Side-chain changes in a nanobody against an HMA domain-containing protein

The target is an HMA domain-containing protein from Candidatus Lambdaproteobacteria.

Target sequence: MKNATLKVEKMKCGGCTSKVEGIAKEFGLAEAKASFETGLLELGFEGDPDLNQLAQKITQAGYPAQLG

Starting nanobody, numbered sequentially along the chain: QVQLVETGGGLVQAGGSLRLSCAASGNDFPFSVMGWYRQAPGKQRELVAAISRLGYTNYADSVQGRFTISRDNAKNAVYLQMNSLTPEDTAVYFCNARDYPSPYATKAEHYWGQGTQVTVSS

Folding the sequences together gives this model.
């Protein structure tokens, strides 16, 4: 299992974290946990999914996101 | 209850091709991810390819460019086209499906088929 973290802005409540987690789940990740308290989306996966593309999808949904 | 049934395995000469199919039952909505894992004797099971409900693909480096995964959401089925096979591809291939058990779950649950043997002779 590989892990990565995205920094995600503008998450203010559980509704926002659910939306961000949902985007990661539809992208095909095995684990997705967001926290509006930390502004982090923690990801679990195998292989080499395109995490830059995922960050772009989250950003397009209104939550500026980047690796790191 | 989820059931996954693989077909299409068999014996093939090196350089040849096979197409694996897996049909799922017991889940009315398309799985979040469907895919294929393989396990050679004495080795750990490893990811071969996965495809999300929206079509995003993820391949192991060792099969990139030779294998193509696809899925049919209406049938809840996944397919693996395997070209340019080598003896190193010899393994039992397992169909895999993943889904989140609730909208609030942060980890997906795995479902597995029984496996189909693929043997590549030199």
């Amino acid at each position: 299992m590989k892990n990565a973290t995205l920094k995600v802005e503008k998450m203010k409540c559980g509704g926002c974290t659910s939306k961000v987690e949902g985007i990661a789940k539809e992208f095909g990740l095995a684990e997705a946990k967001a926290s509006f308290e930390t502004g982090l989306l923690e990801l679990g996966f195998e292989g080499d999914p395109d995490l830059n593309q995922l960050a772009q999808k989250i950003t397009q949904a209104g939550y500026p996101a980047q690796l790191g | 209850q989820v059931q996954l049934v693989e077909t299409g395995g068999g014996l093939v000469q090196a350089g040849g091709s096979l197409r694996l199919s897996c049909a799922a039952s017991g889940n009315d909505f398309p799985f979040s991810v469907m895919g294929w894992y393989r396990q050679a004797p004495g080795k750990q099971r490893e990811l071969v390819a996965a495809i999300s409900r929206l079509g995003y693909t993820n391949y192991a480096d060792s099969v990139q460019g030779r294998f193509t995964i696809s899925r049919d959401n209406a049938k809840n089925a996944v397919y693996l086209q395997m070209n340019s096979l080598t003896p190193e591809d010899t393994a039992v291939y397992f169909c895999n499906a993943r889904d989140y058990p609730s909208p609030y779950a942060t980890k997906a649950e795995h479902y597995w088929g029984q496996g189909t043997q693929v043997t590549v002779s030199s």

All structures and binding effects here are computed estimates, and it would take experiments to confirm them.

The first step is Y100G in the nanobody's CDR3, and it underperforms the starting design in silico. Y100 rests against target K25, on a helix, and hydrogen bonds to the backbone of target L29 and A30. Glycine removes the side chain and loosens the loop, and the variant cannot be placed reliably on the target. The starting design remains the template, meaning the best design so far, on which each new mutation is made.

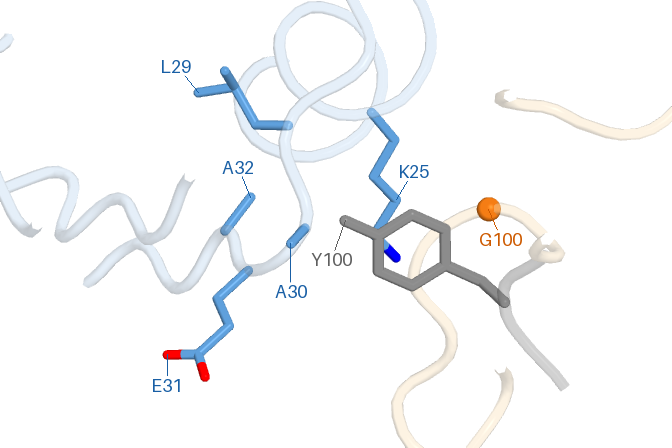
Y100G laid onto the template's pose near target K25, L29 and A30, with the old side chain gray, the new one orange and target residues blue. The close-ups each come from a single predicted structure, whose polar contacts are dashed; the text follows the consensus of the predictions, so the two can differ.

T106S, also in CDR3, scores about level with the template. Both residues make a backbone-to-backbone hydrogen bond with target A32 and lie against target K33. Serine lacks threonine's methyl group and gives up the packing against A32, apparently at little cost, which suggests that the main chain matters more here. The template keeps T106.

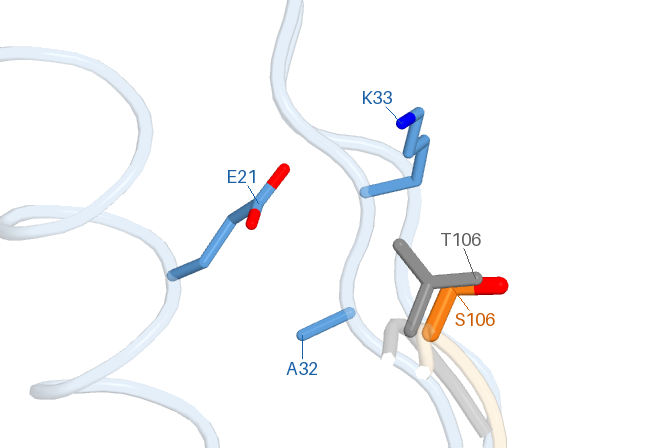
T106S with target E21, A32 and K33.

Next comes H110Y in CDR3, which is predicted to boost binding by a large margin. The histidine has no lasting contact with the target, whereas tyrosine settles against A30 on a target strand. An alanine side chain offers a small nonpolar surface, and the larger ring probably covers it in a way histidine does not. Y110 becomes part of the template.

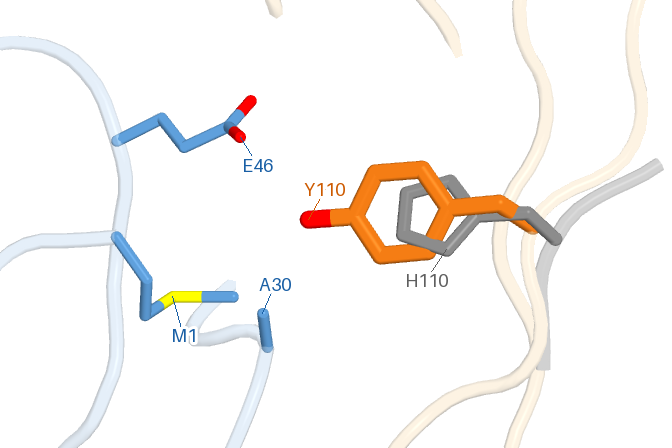
H110Y with target M1, A30 and E46.

The CDR3 mutation P103A leaves predicted binding essentially unchanged. Proline hydrogen bonds to target K25 through its backbone, and alanine does the same. The loop seems able to present that backbone without the rigidity of the proline ring. With nothing gained, P103 stays.

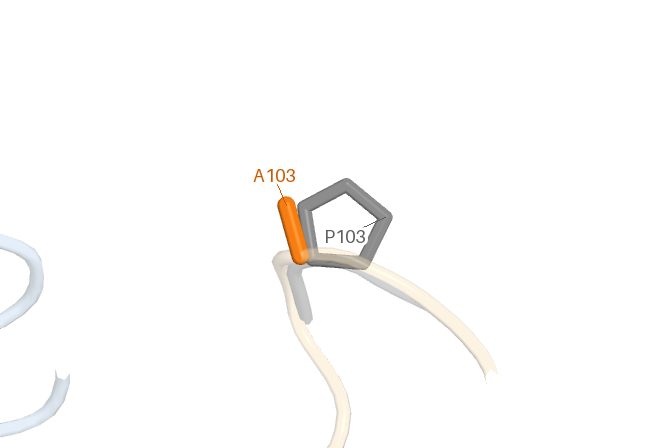
P103A, with no target residue near enough to be drawn.

In CDR2, R53F scores far below the template. R53 forms a salt bridge with E26 on the target helix. Phenylalanine has neither a charge nor a hydrogen bond donor to offer that carboxylate, and the calculation finds no dependable binding arrangement. The lost charge pair is the likely cause, and arginine is retained.

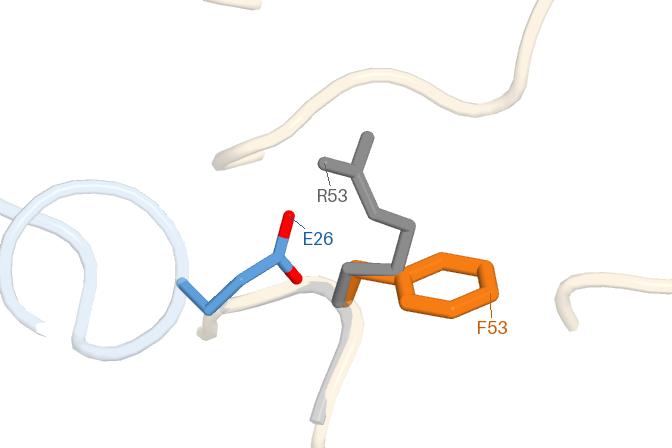
R53F laid onto the template's pose beside target E26.

R98K, at the base of CDR3, is strongly disfavored by the calculation. R98 only grazes target G28, L29 and A30, yet with lysine the placement of the nanobody becomes uncertain. Such light contacts do not explain so large an effect. Since both residues are positive, arginine's reach or its flat guanidinium group may be what counts, perhaps in supporting the loop. The mutation is dropped.

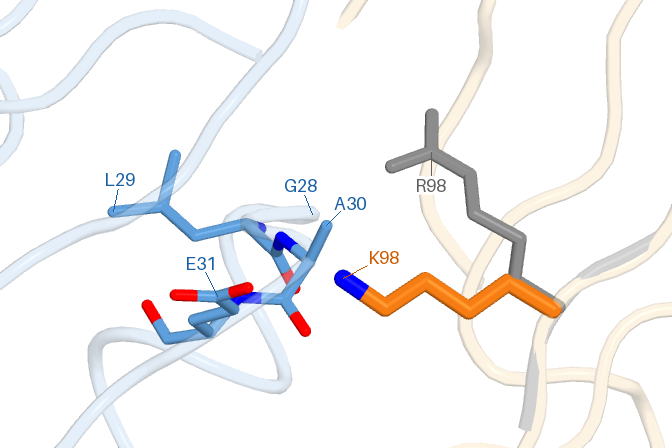
R98K laid onto the template's pose near target G28, L29, A30 and E31.

For A108L in CDR3, the predicted effect is strongly negative. A108 sits against target A30, and their backbones share a hydrogen bond. That sort of pairing brings the chains close together, so leucine probably has too little room and pushes the loop off the strand. No convincing complex emerges to check this against, and A108 is kept.

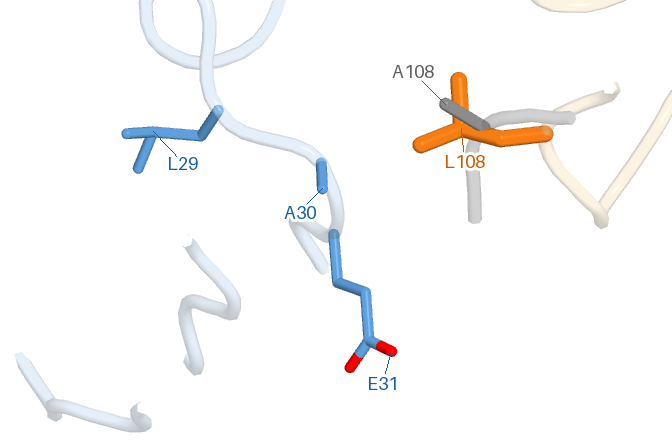
A108L laid onto the template's pose by target L29, A30 and E31.

Y100E underperforms badly in silico. In the current template, nanobody Y100 leans on target K25 and hydrogen bonds to the backbone of L29, A30 and E31. A glutamate might seem a natural partner for the lysine, but the variant has no well-defined position on the target. It likely misses the broad face of the ring, and it also brings a negative charge near the target's E26 and E31. The template is unchanged.

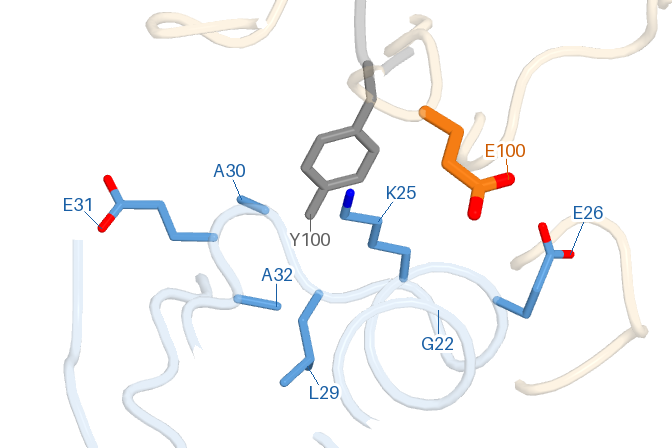
Y100E laid onto the template's pose among target K25, E26, L29, A30 and E31.

Y100H at the same CDR3 position is predicted to diminish binding sharply. Histidine keeps a flat ring and can form hydrogen bonds, but this variant also fails to dock with any certainty. Its ring is smaller and more polar than tyrosine's, and may be a poor match for the hydrocarbon part of target K25. Tyrosine stays in place.

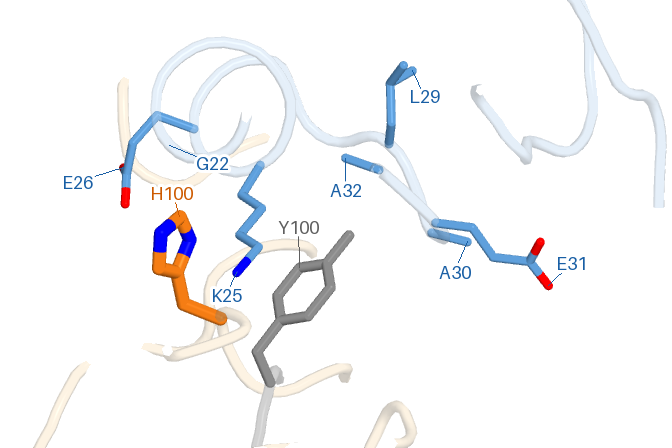
Y100H laid onto the template's pose, with nearby target residues including K25, L29 and A30.

The next step, A105Q in CDR3, scores below the template. The backbone hydrogen bond to target K25 survives, and the glutamine side chain adds no contact. Elsewhere, nanobody Y100 loses its hydrogen bond to the backbone of target E31. This may reflect a small shift of the loop around the longer side chain, though the lost bond need not be the cause. A105 is retained.

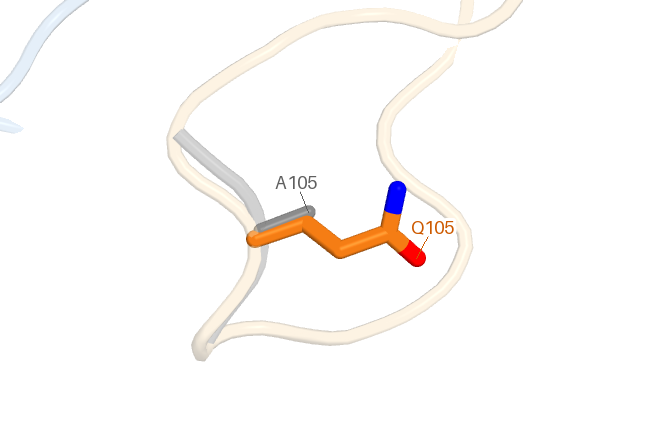
A105Q, with no target residue within drawing range.

Y100F outperforms the template in silico. Removing the hydroxyl from this CDR3 residue ends its hydrogen bonds to the backbone of target L29, A30 and E31, while the ring stays against K25 and now also meets A30. A polar group must shed water to enter an interface, and those bonds may not have repaid that cost. Taken with the glycine, glutamate and histidine results, this points to the six-membered aromatic ring as the useful part. F100 is carried forward alongside Y110.

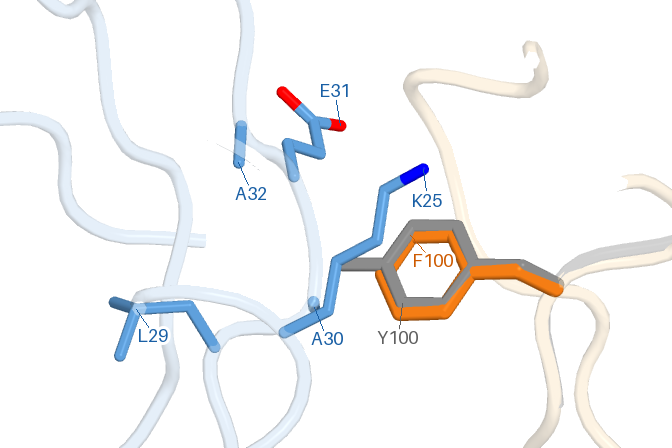
Y100F with target K25, L29, A30, E31 and A32.

Back in CDR2, R53Y is disfavored by the calculation. The salt bridge to target E26 disappears, and tyrosine finds no stable contact in its place. Its hydroxyl could in principle donate a hydrogen bond to glutamate, but none persists in the model. As with phenylalanine, a neutral ring seems a poor substitute for the charge, so R53 remains.

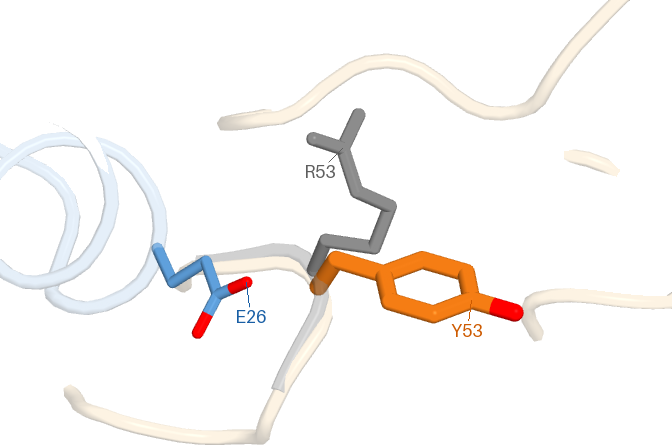
R53Y beside target E26.

With A105E in CDR3, the predicted effect is negative. Glutamate preserves the backbone hydrogen bond to target K25 but forms no salt bridge with it. The contacts therefore give no clear reason for the decline. Because neutral glutamine also scores below alanine, side-chain length or polarity is a likelier explanation than charge alone. The template keeps alanine.

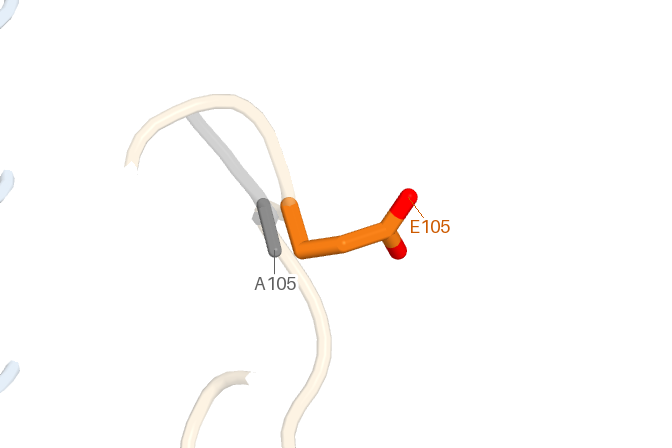
A105E, shown without target residues because none is close enough.

F100V scores far below the template. The phenylalanine in CDR3 spans target K25 and A30, and with valine the complex can no longer be modelled with confidence. Valine is nonpolar but short and branched, and probably cannot cover the same surface. Hydrophobicity alone does not appear sufficient here, and F100 stays.

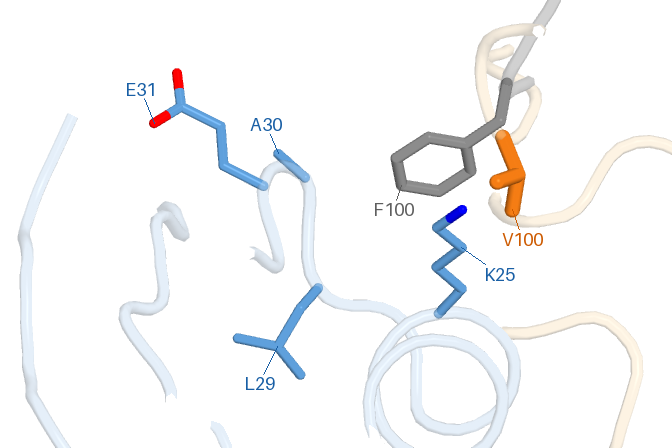
F100V laid onto the template's pose near target K25, L29, A30 and E31.

The CDR2 mutation Y56R is predicted to diminish binding greatly. Y56 nestles against F27, Q53 and K57, all in helices of the target. Arginine replaces its ring with a flexible chain and would put a positive charge near K57. Either change could explain why no trustworthy complex is found, and the mutation is discarded.

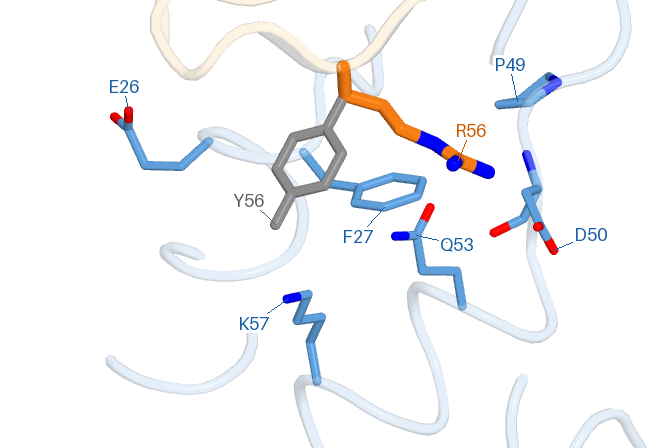
Y56R laid onto the template's pose, with target residues including F27, Q53 and K57.

Y56F, which removes only the hydroxyl at that position, underperforms in silico. The ring still contacts target F27, Q53 and K57, so the contacts do not account for the difference. The hydroxyl may suit the polar surroundings of Q53 and K57, although no specific hydrogen bond is evident. The same swap is favored at nanobody position 100, which shows how much it depends on the site. Y56 is kept.

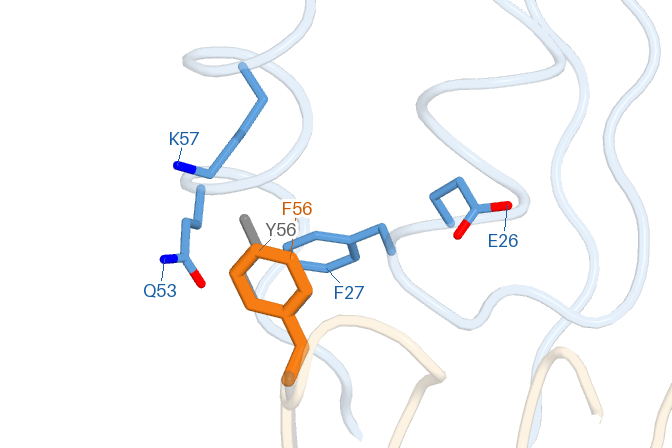
Y56F with target E26, F27, Q53 and K57.

In CDR1, V33T is favored by the calculation. Valine sits against G28 in a target loop, while threonine only brushes it, so added contact is not the explanation. Threonine has nearly the same shape, with a hydroxyl replacing a methyl, and may be more comfortable near the exposed polar backbone of a glycine. T33 joins the template.

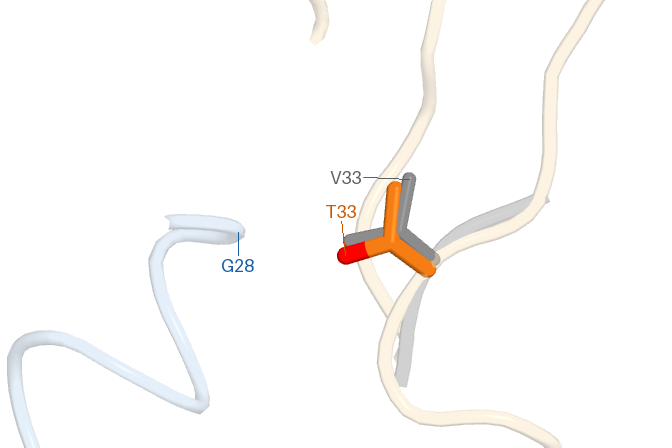
V33T next to target G28.

For R53L in CDR2, the predicted effect is heavily negative. Leucine can mimic some of arginine's hydrocarbon stem but cannot pair with target E26, and the nanobody's position on the target is left unresolved. With phenylalanine and tyrosine also disfavored, the salt bridge is the simplest explanation for the preference. Arginine stays.

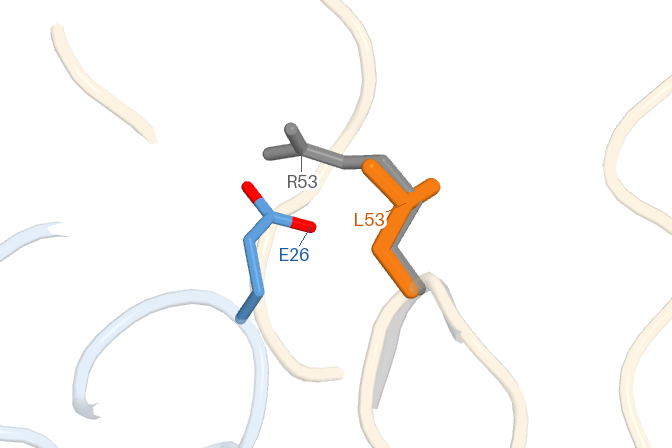
R53L laid onto the template's pose beside target E26.

The best design overall carries V33T, Y100F and H110Y. It scores far above the starting nanobody, and its interface is predicted with confidence. In this model, nanobody R98 hydrogen bonds to the backbone of target G28 and lies against A30, a closer involvement than it shows at the R98K step.

Final sequence: QVQLVETGGGLVQAGGSLRLSCAASGNDFPFSTMGWYRQAPGKQRELVAAISRLGYTNYADSVQGRFTISRDNAKNAVYLQMNSLTPEDTAVYFCNARDFPSPYATKAEYYWGQGTQVTVSS

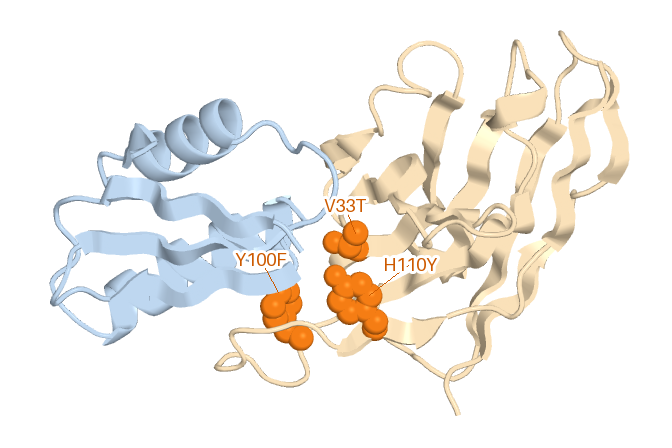
The whole final complex, with the target pale blue, the nanobody pale orange and side chains that differ from the start as orange spheres.

For this target, the predictions favor aromatic cover around K25 and A30. Nanobody position 100 does best with phenylalanine, ahead of tyrosine, while small, charged or more polar replacements fare poorly. Tyrosine at 110 adds to the cover on A30. Nearby, the calculation prefers arginine to lysine at nanobody position 98, and threonine to valine at 33, opposite target G28.

Much of the remaining CDR3 contact is through its backbone, with nanobody 103 and 105 bonding to target K25, and 106 and 108 pairing with the target strand at A32 and A30. Alanine is favored over the larger residues tried at 105 and 108, whereas alanine at 103 and serine at 106 are tolerated.

In CDR2, the predictions favor arginine at 53 to pair with target E26, and tyrosine at 56 against target F27, Q53 and K57. Nanobody S32, S52 and L54 also meet the target around K25 to F27, and Y37, L47 and N58 engage its loop from E46 to P49, but their preferences are untested. The changes to avoid, on these estimates, are neutralizing position 53, shortening 98, giving up the six-membered ring at 56 or 100, and adding bulk where CDR3 pairs closely with the target strand at 108.